A nanobody against a DUF5615 domain-containing protein

The binder covers a surface of a DUF5615 domain-containing protein from Cyanophyceae where a helical stretch lies beside a strand. This surface offers aliphatic side chains to pack against, backbone groups for hydrogen bonding, and charges of both signs. Nothing here has been assayed: all structures and effects on binding are model predictions.

Target sequence: MRILLDECAPRPLKRELADYEIRTVTEMGWSGKKNGALLRLMNQEGFTVLLTTDQNLRYQQNLEQMDVAVIVLIAPSNRLADLVPLIPGVRDVLRTITSGQVVEVGAEQNVGEVER

Starting nanobody: QVQLQESGGGLVQAGGSLRLSCAASGSIDEIGLMGWYRQAPGKQRELVAAITSDGMWIYANSVKGRFTISRDNAANTVYLQMNSLKPEDTAVYYCNVEDHGWPEEQNDYWGQGTQVTVSS

Modelled complex:
Amino acid sequence: MRILLDECAPRPLKRELADYEIRTVTEMGWSGKKNGALLRLMNQEGFTVLLTTDQNLRYQQNLEQMDVAVIVLIAPSNRLADLVPLIPGVRDVLRTITSGQVVEVGAEQNVGEVER
Amino acid sequence: QVQLQESGGGLVQAGGSLRLSCAASGSIDEIGLMGWYRQAPGKQRELVAAITSDGMWIYANSVKGRFTISRDNAANTVYLQMNSLKPEDTAVYYCNVEDHGWPEEQNDYWGQGTQVTVSS
Repeated sequence: MRILLDECAPRPLKRELADYEIRTVTEMGWSGKKNGALLRLMNQEGFTVLLTTDQNLRYQQNLEQMDVAVIVLIAPSNRLADLVPLIPGVRDVLRTITSGQVVEVGAEQNVGEVER
Repeated sequence: QVQLQESGGGLVQAGGSLRLSCAASGSIDEIGLMGWYRQAPGKQRELVAAITSDGMWIYANSVKGRFTISRDNAANTVYLQMNSLKPEDTAVYYCNVEDHGWPEEQNDYWGQGTQVTVSS
């Protein structure tokens, strides 16, 4: 499993997943690539998961065909401190995510209820 | 060593609602993640929604805004409120519970599954 960290996410976030093979869009030289172009590059280089903070990304009908799944982080900002708390949820998703899935991970109170 | 009691499935018309519940009992140390997966005929089992004891949520994009996951930590019970149901939500829904008590063994538990059928 090779994970691509989208350019909208802070690069230091990859350290929280250092036990995985994770690369950034910038590190691959793919800055500015979007949508289908990025997915084709991911497929060519064997990336199967895109980790992004872009909630408005229109996920292409070709995700399954490109053997790509997407994890979207839902946080108050793209700052590292707001994203790191979601990494345990990302790890849980990575255990079971399959090509063509788009999964959102967050911790905002009004989308789930926990009674202690 | 852990038993799961699932309920709430059935047949509903498009636009309708169902509420699934799953109670975990037995030899439980610490339940971490609780949630729901689904499998339609000819498709892979896919994550629908999950929630940790601390309130971190996970949703498939296809159900977010329509489905709400919640849990009662004292009762070790997870709920899935499914609103605005569509025919594509038709599947067998499986409760999944992760027990963090054993350091070297896979402690995922699965329910028997409950059928949800959404007619157009």

Numbering runs sequentially along each chain, without an antibody scheme. Mutations are always in the binder, and target residues are identified as such.

In the starting design, which is the first running best, CDR2 sets M56, W57 and I58 against the helix and strand. The backbones of binder W57, Y59 and N61 hydrogen-bond to those of target G106, E104 and V102, respectively. In CDR1, L33 rests against target D92. In CDR3, E98 and D108 form salt bridges with target R95, although E98 also lies near the negative charge of target D92.

The first variant, L33T+I58A, scores below the running best. T33 gains a hydrogen bond to target D92, but A58 only grazes the surface where isoleucine packs against target G89, V93 and V105. Binder Q44 also loses target T98, and binder M56 loses target V105. Reduced hydrophobic packing is the likely cost.

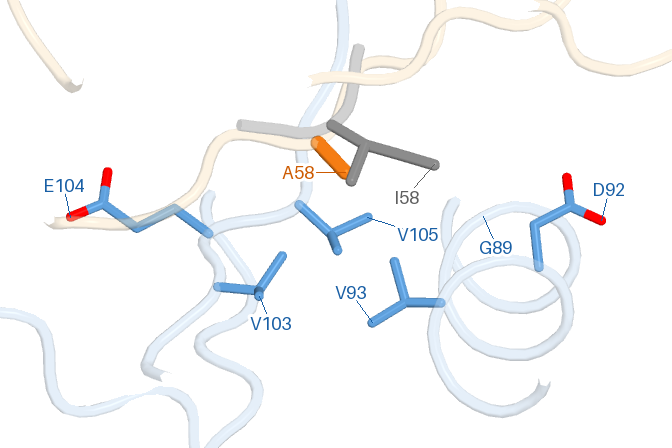
I58A, with the old side chain in gray, the new one in orange, and target residues including G89, V93 and V105 in blue. Here and below, any dashes link polar atoms that lie close in one sampled model; some don't hold up in repeat predictions, and the text doesn't count them.

With L33H+I58G, the modelled interface deteriorates sharply. The binder cannot be placed reliably, so its new contacts are unknown. Glycine removes the side chain that reaches the target's valines and makes the backbone more flexible, though the histidine may also contribute.

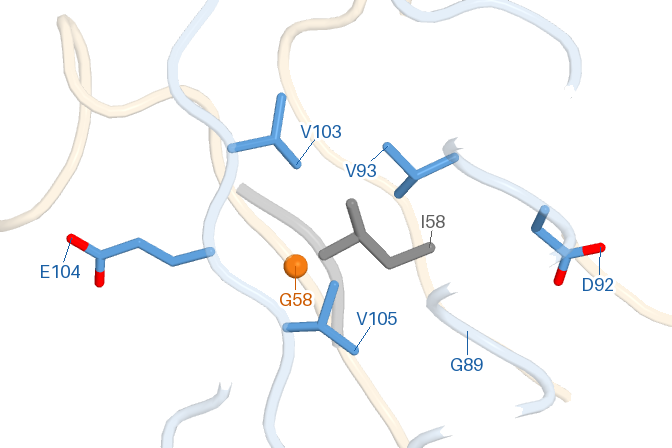
I58G laid onto the running best's pose, near target G89, V93 and V105.

W57Y+E98K is predicted to be severely damaging. Y57 keeps the backbone bond to target G106, but its smaller ring gives up target I74, E104 and V105 while reaching E108. K98 touches target D92 and puts a positive charge beside target R95, replacing a salt bridge with probable repulsion. A new hydrogen bond from binder Q106 to that arginine appears insufficient to compensate.

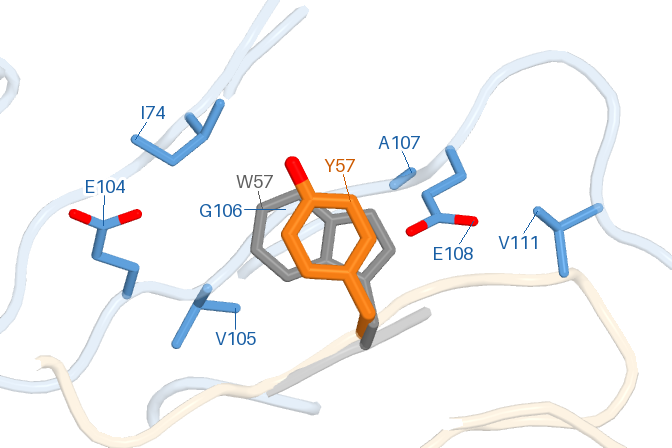
W57Y beside target I74 and the stretch from E104 to E108.

L33Y+W57G scores far below the running best. No dependable arrangement of the complex emerges. The tryptophan spreads across target I74 and E104 through A107, so deleting its ring plausibly removes an anchor; the effect of a bulkier residue at 33 cannot be separated.

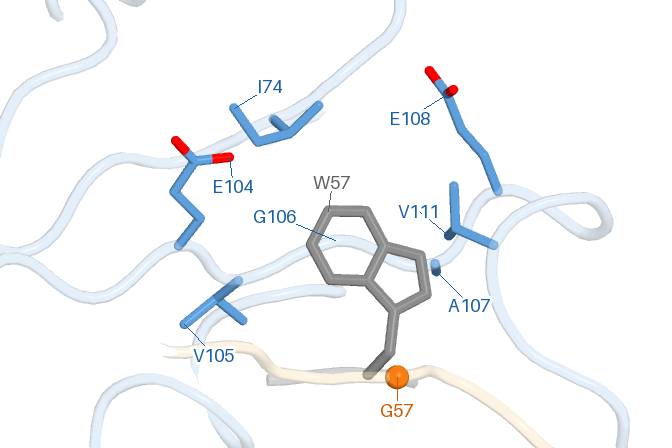
W57G superimposed on the running best's pose, with target I74 and E104 to E108.

I51P+E98D is computed to be strongly unfavorable, and the binder's position becomes uncertain. I51 has no consistent contact with the target, but proline lacks a backbone hydrogen-bond donor and could distort the start of CDR2. Aspartate retains the charge at 98 with less reach toward target R95.

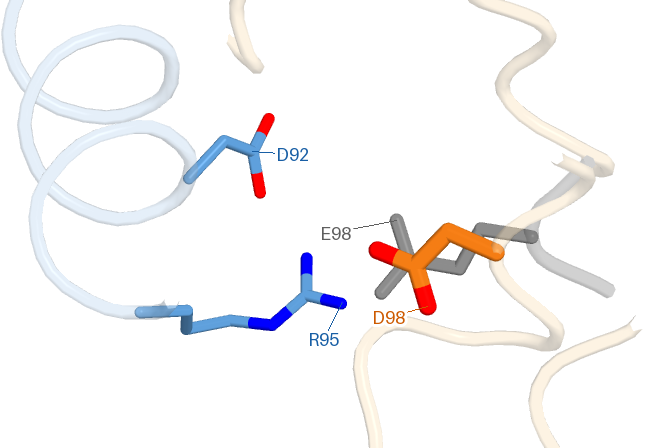
E98D placed in the running best's pose, beside target D92 and R95.

For S53Y+M56T, the modelled interface deteriorates greatly, leaving no trustworthy contacts to inspect. M56 lies against target L86, P88 and V105, a nonpolar patch that the short, polar threonine may cover poorly. S53 in CDR2 makes no steady contact, but a large ring there could crowd the loop.

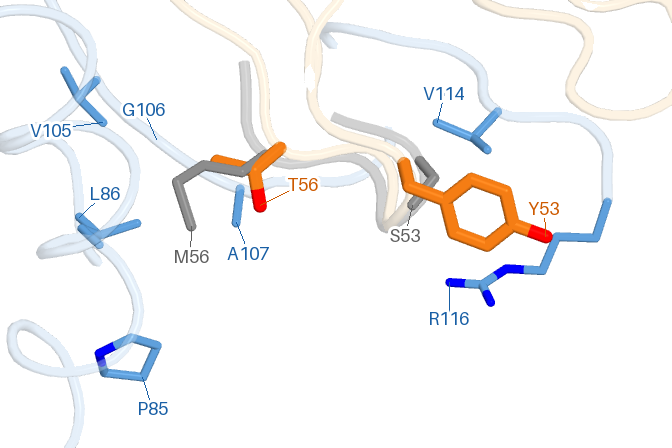
S53Y+M56T overlaid on the running best's pose, with target P85, L86 and V105 to A107.

I58F+E98D is predicted to be highly damaging. The model finds no reliable placement. Phenylalanine preserves hydrophobicity, but its ring may be too large for the space by target G89, V93 and V105. E98D has now appeared in two poor variants and could share responsibility.

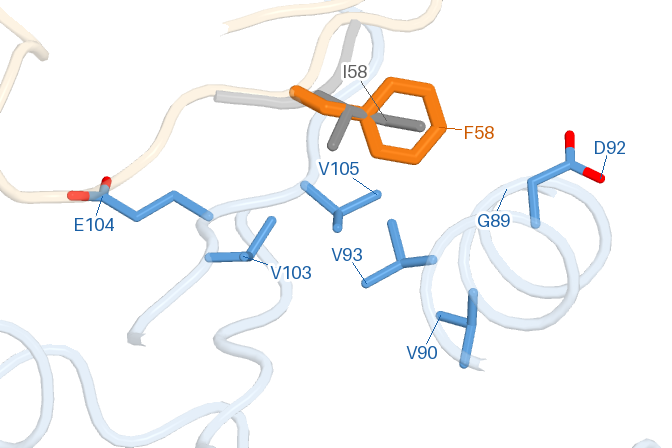
I58F among target G89, V90, V93 and V105.

G55V+I58L scores far below the running best, again without a credible docked structure. G55 in CDR2 only brushes target A107, but glycine permits turn conformations that valine resists. Leucine matches isoleucine in size while branching at a different carbon. Either loop strain or altered packing could explain the result.

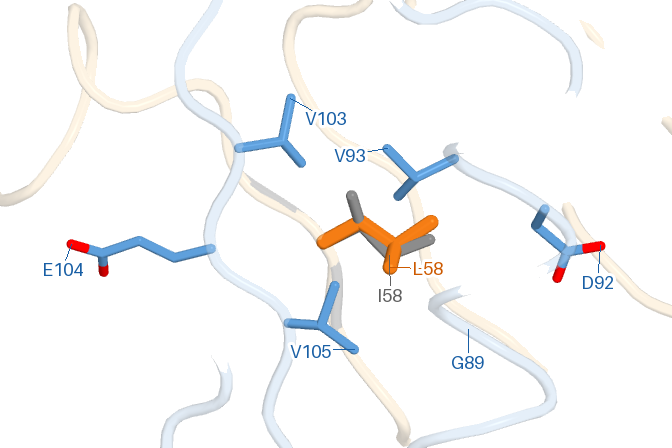
I58L with target G89, V93, V103 and V105.

S53A+W57F is computed to be very unfavorable, and the binding geometry is unresolved. Phenylalanine is aromatic but offers less surface than tryptophan and has no ring NH. Because S53 does not steadily engage the target, the smaller ring is the more natural suspect.

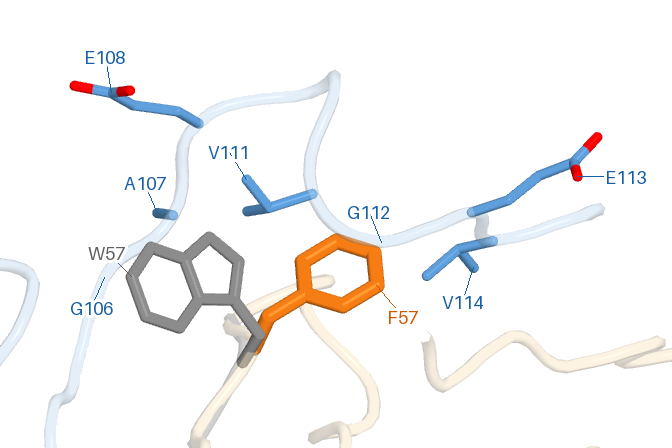
W57F laid onto the running best's pose, near target G106, A107 and E108.

With W57M+I58Y, the modelled interface deteriorates severely, and the binder has no well-defined seat. A flexible chain replaces the broad ring along the target strand, while a bulky, hydroxyl-bearing ring replaces the compact isoleucine. Either could spoil the fit.

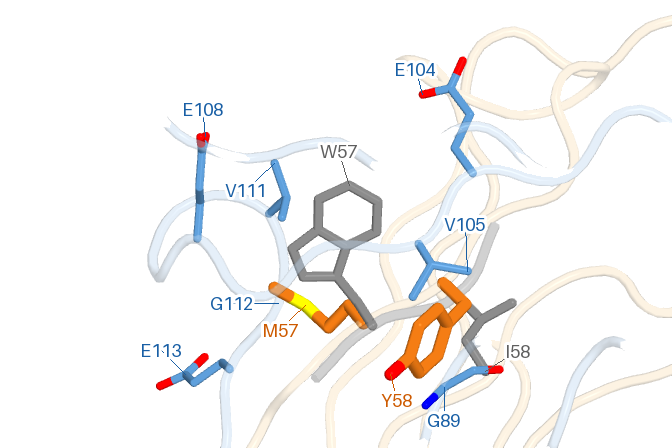
W57M+I58Y superimposed on the running best's pose, with target G89, E104, V105 and E108.

L33T+S53T is predicted to be tolerated, scoring about level with the running best. T33 keeps the contact with target D92 and adds a hydrogen bond, as suits a hydroxyl beside a carboxylate. T53, like the serine, finds no steady partner. The extra bond brings no evident net gain, and neither mutation is kept.

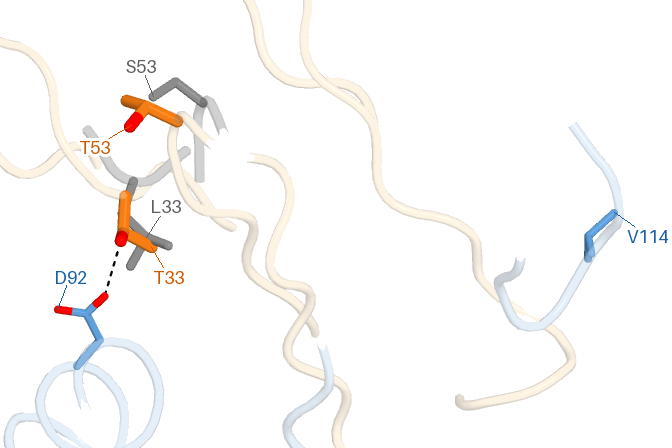
L33T+S53T with target D92 and V114.

M56I+W57H scores far below the running best. The predicted complex is too uncertain to interpret. Isoleucine keeps position 56 nonpolar, whereas histidine is smaller and more polar than tryptophan, so lost packing at 57 is a reasonable explanation.

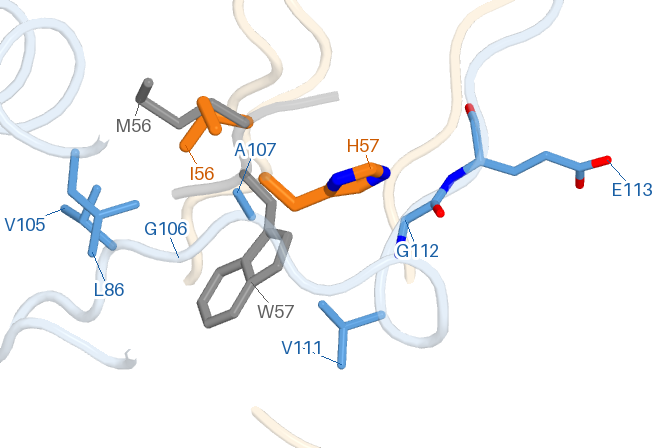
M56I+W57H placed in the running best's pose, near target L86 and V105 to A107.

With M56I+H100K, the modelled interface improves. I56 retains target L86 and P88 while giving up target V105, and its stiffer, branched side chain may suit the helical patch better than methionine. Neither histidine nor lysine at CDR3 position 100 holds a steady contact, so the contacts do not establish which mutation helps. Both are carried forward. In this new running best, W57 also reaches target E108 and hydrogen-bonds to the backbone of target A107, while E98 lacks its salt bridge.

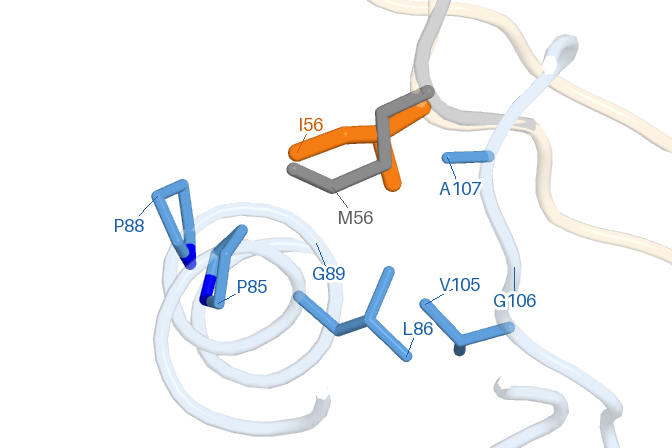
M56I beside target P85, L86, P88 and V105.

T52N+W57Y is computed to be unfavorable against the new running best. CDR2 position 52 stays peripheral, with asparagine skimming target P88 and D92. Y57 keeps the backbone pairing with target G106 but loses target I74, E104 and V105 and the hydrogen bond to target A107. Framework L47 also parts from target V103. These losses probably account for the decline.

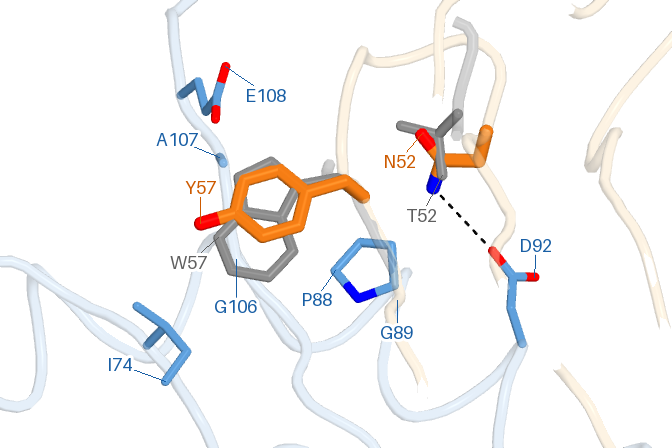
T52N+W57Y with target I74, P88, D92 and G106 to E108.

G55S+I56Q scores below the running best. In that design, G55 makes a backbone hydrogen bond with target E108, which serine replaces with glancing contacts. Q56 bonds to the backbone of target P85 and G89 and still meets target L86, but no longer packs against target P88. The new polar bonds may not repay those losses and the cost of stripping water from an amide.

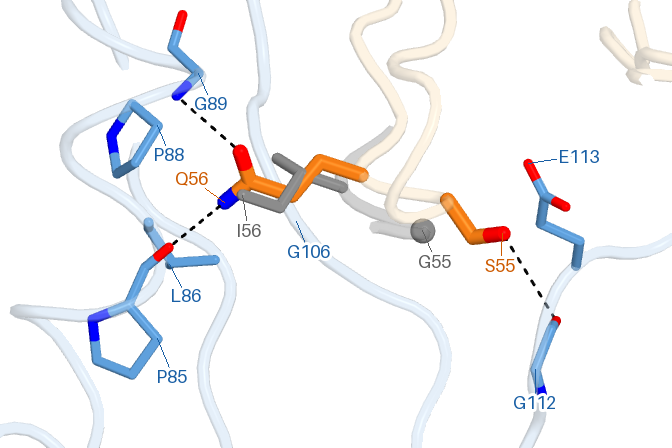
G55S+I56Q near target P85, L86, P88 and G89.

L33T+T52P leaves the modelled interface about as good as before. T33 exchanges packing for a hydrogen bond with target D92, which P52, like the threonine it replaces, only just reaches. Binder I56 gains contact with target G89. The loop seems to accommodate proline here, but the variant is not adopted.

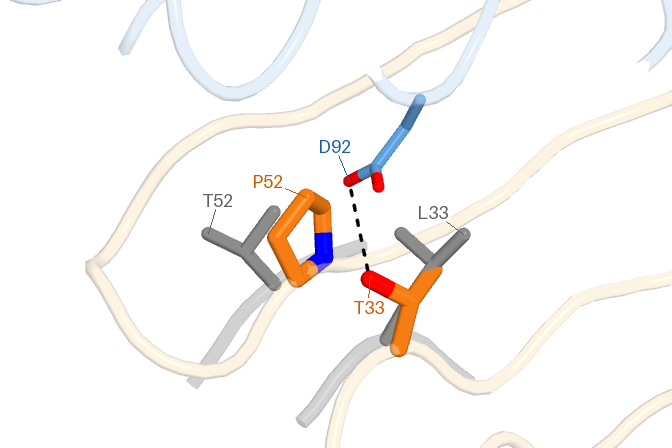
L33T+T52P beside target D92.

W57Y+E98Y is predicted to be tolerated, with no clear gain, so the running best stands. Y57 again keeps its backbone bond and loses target I74, E104 and V105, lying along target A107 to Q109. Y98 removes the negative charge near target D92 and leans against target R95. Since the other W57Y variants fare worse, a benefit at 98 may be offsetting a cost at 57.

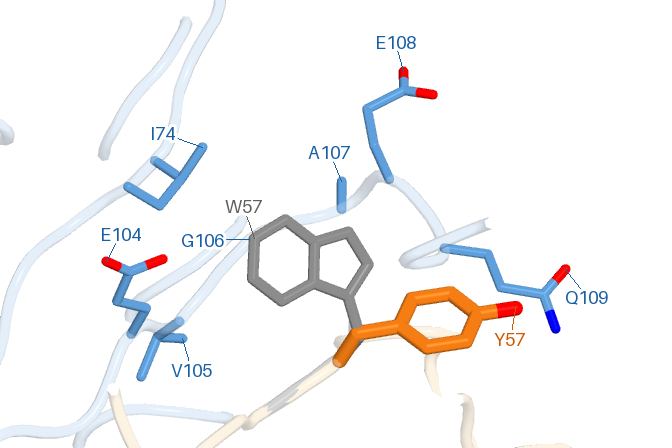
W57Y with target I74 and the stretch from E104 to Q109.

L33T+E98M is predicted to be advantageous, and both mutations enter the running best. T33 again trades leucine's packing for a hydrogen bond to target D92. M98 removes the like charge near that aspartate and packs against target R95, whose long side chain offers nonpolar surface. L33T has twice appeared in neutral variants, which points toward E98M as the main contributor, although neither is tested alone.

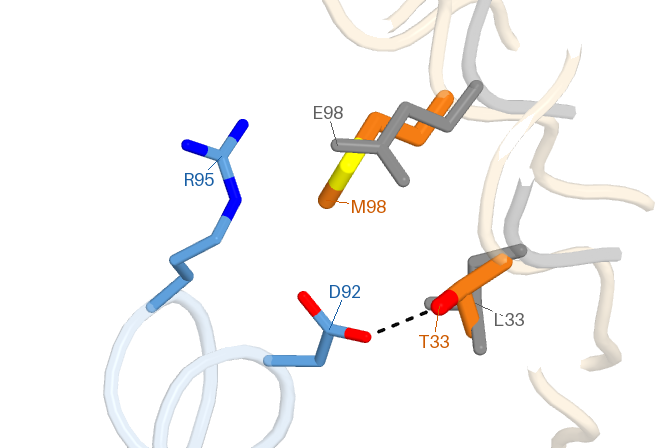
L33T+E98M beside target D92 and R95.

W57H+I58N scores far below the running best, with no reliable binding mode. Both mutations put more polar side chains where tryptophan and isoleucine cover target I74, V93 and V105, probably dismantling the hydrophobic center of the interface.

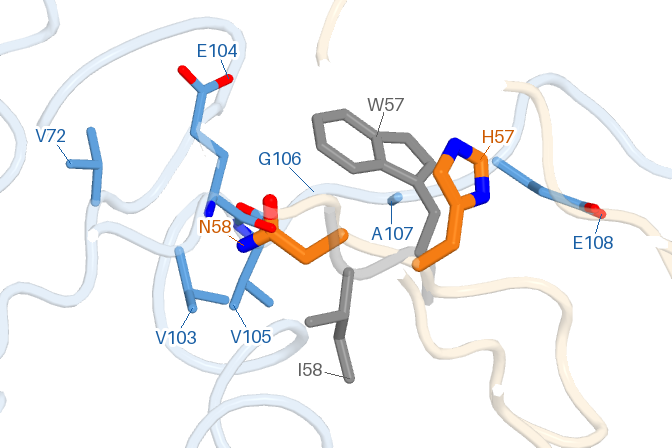
W57H+I58N overlaid on the running best's pose, with target V72 and V103 to E108.

The best design overall is L33T+M56I+E98M+H100K. It scores far above the starting nanobody, and its interface is predicted with confidence.

Final nanobody: QVQLQESGGGLVQAGGSLRLSCAASGSIDEIGTMGWYRQAPGKQRELVAAITSDGIWIYANSVKGRFTISRDNAANTVYLQMNSLKPEDTAVYYCNVMDKGWPEEQNDYWGQGTQVTVSS

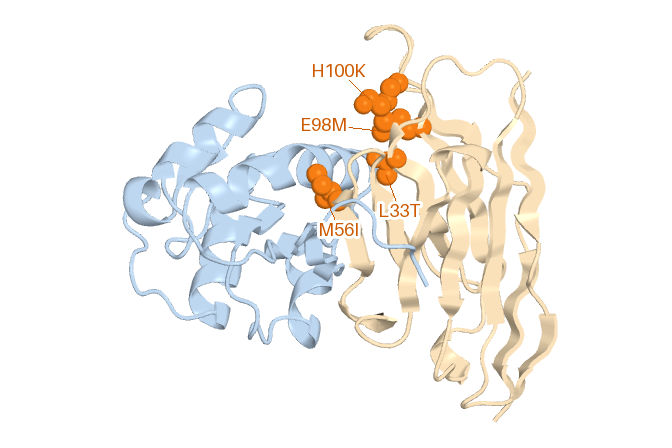
The final complex, with the target in pale blue, the binder in pale orange, and the side chains of L33T+M56I+E98M+H100K as orange spheres.

The predictions favor a binder that pairs its backbone with the target strand through positions 57, 59 and 61 and presents a hydrophobic CDR2. They prefer tryptophan at 57, broad enough to span the strand and target I74, and isoleucine at 58, against target G89, V93 and V105. Position 56 suits a nonpolar side chain such as isoleucine over target L86 and P88. Framework contacts, never varied here, surround this center: binder Y37 hydrogen-bonds to target T96, binder L47 packs against target V103, and binder K64 forms a salt bridge with target E104.

Near target D92 and R95, the predictions favor an uncharged packing residue such as methionine at 98, with binder D108 supplying the salt bridge, and they accept leucine or hydrogen-bonding threonine at 33. Lysine at 100 is retained without a clear role. Because all mutations come in pairs, the things to avoid are inferences: a smaller side chain at 57, a change of size or shape at 58, polar residues at 56, replacement of glycine at 55, proline at 51, and lysine or aspartate at 98.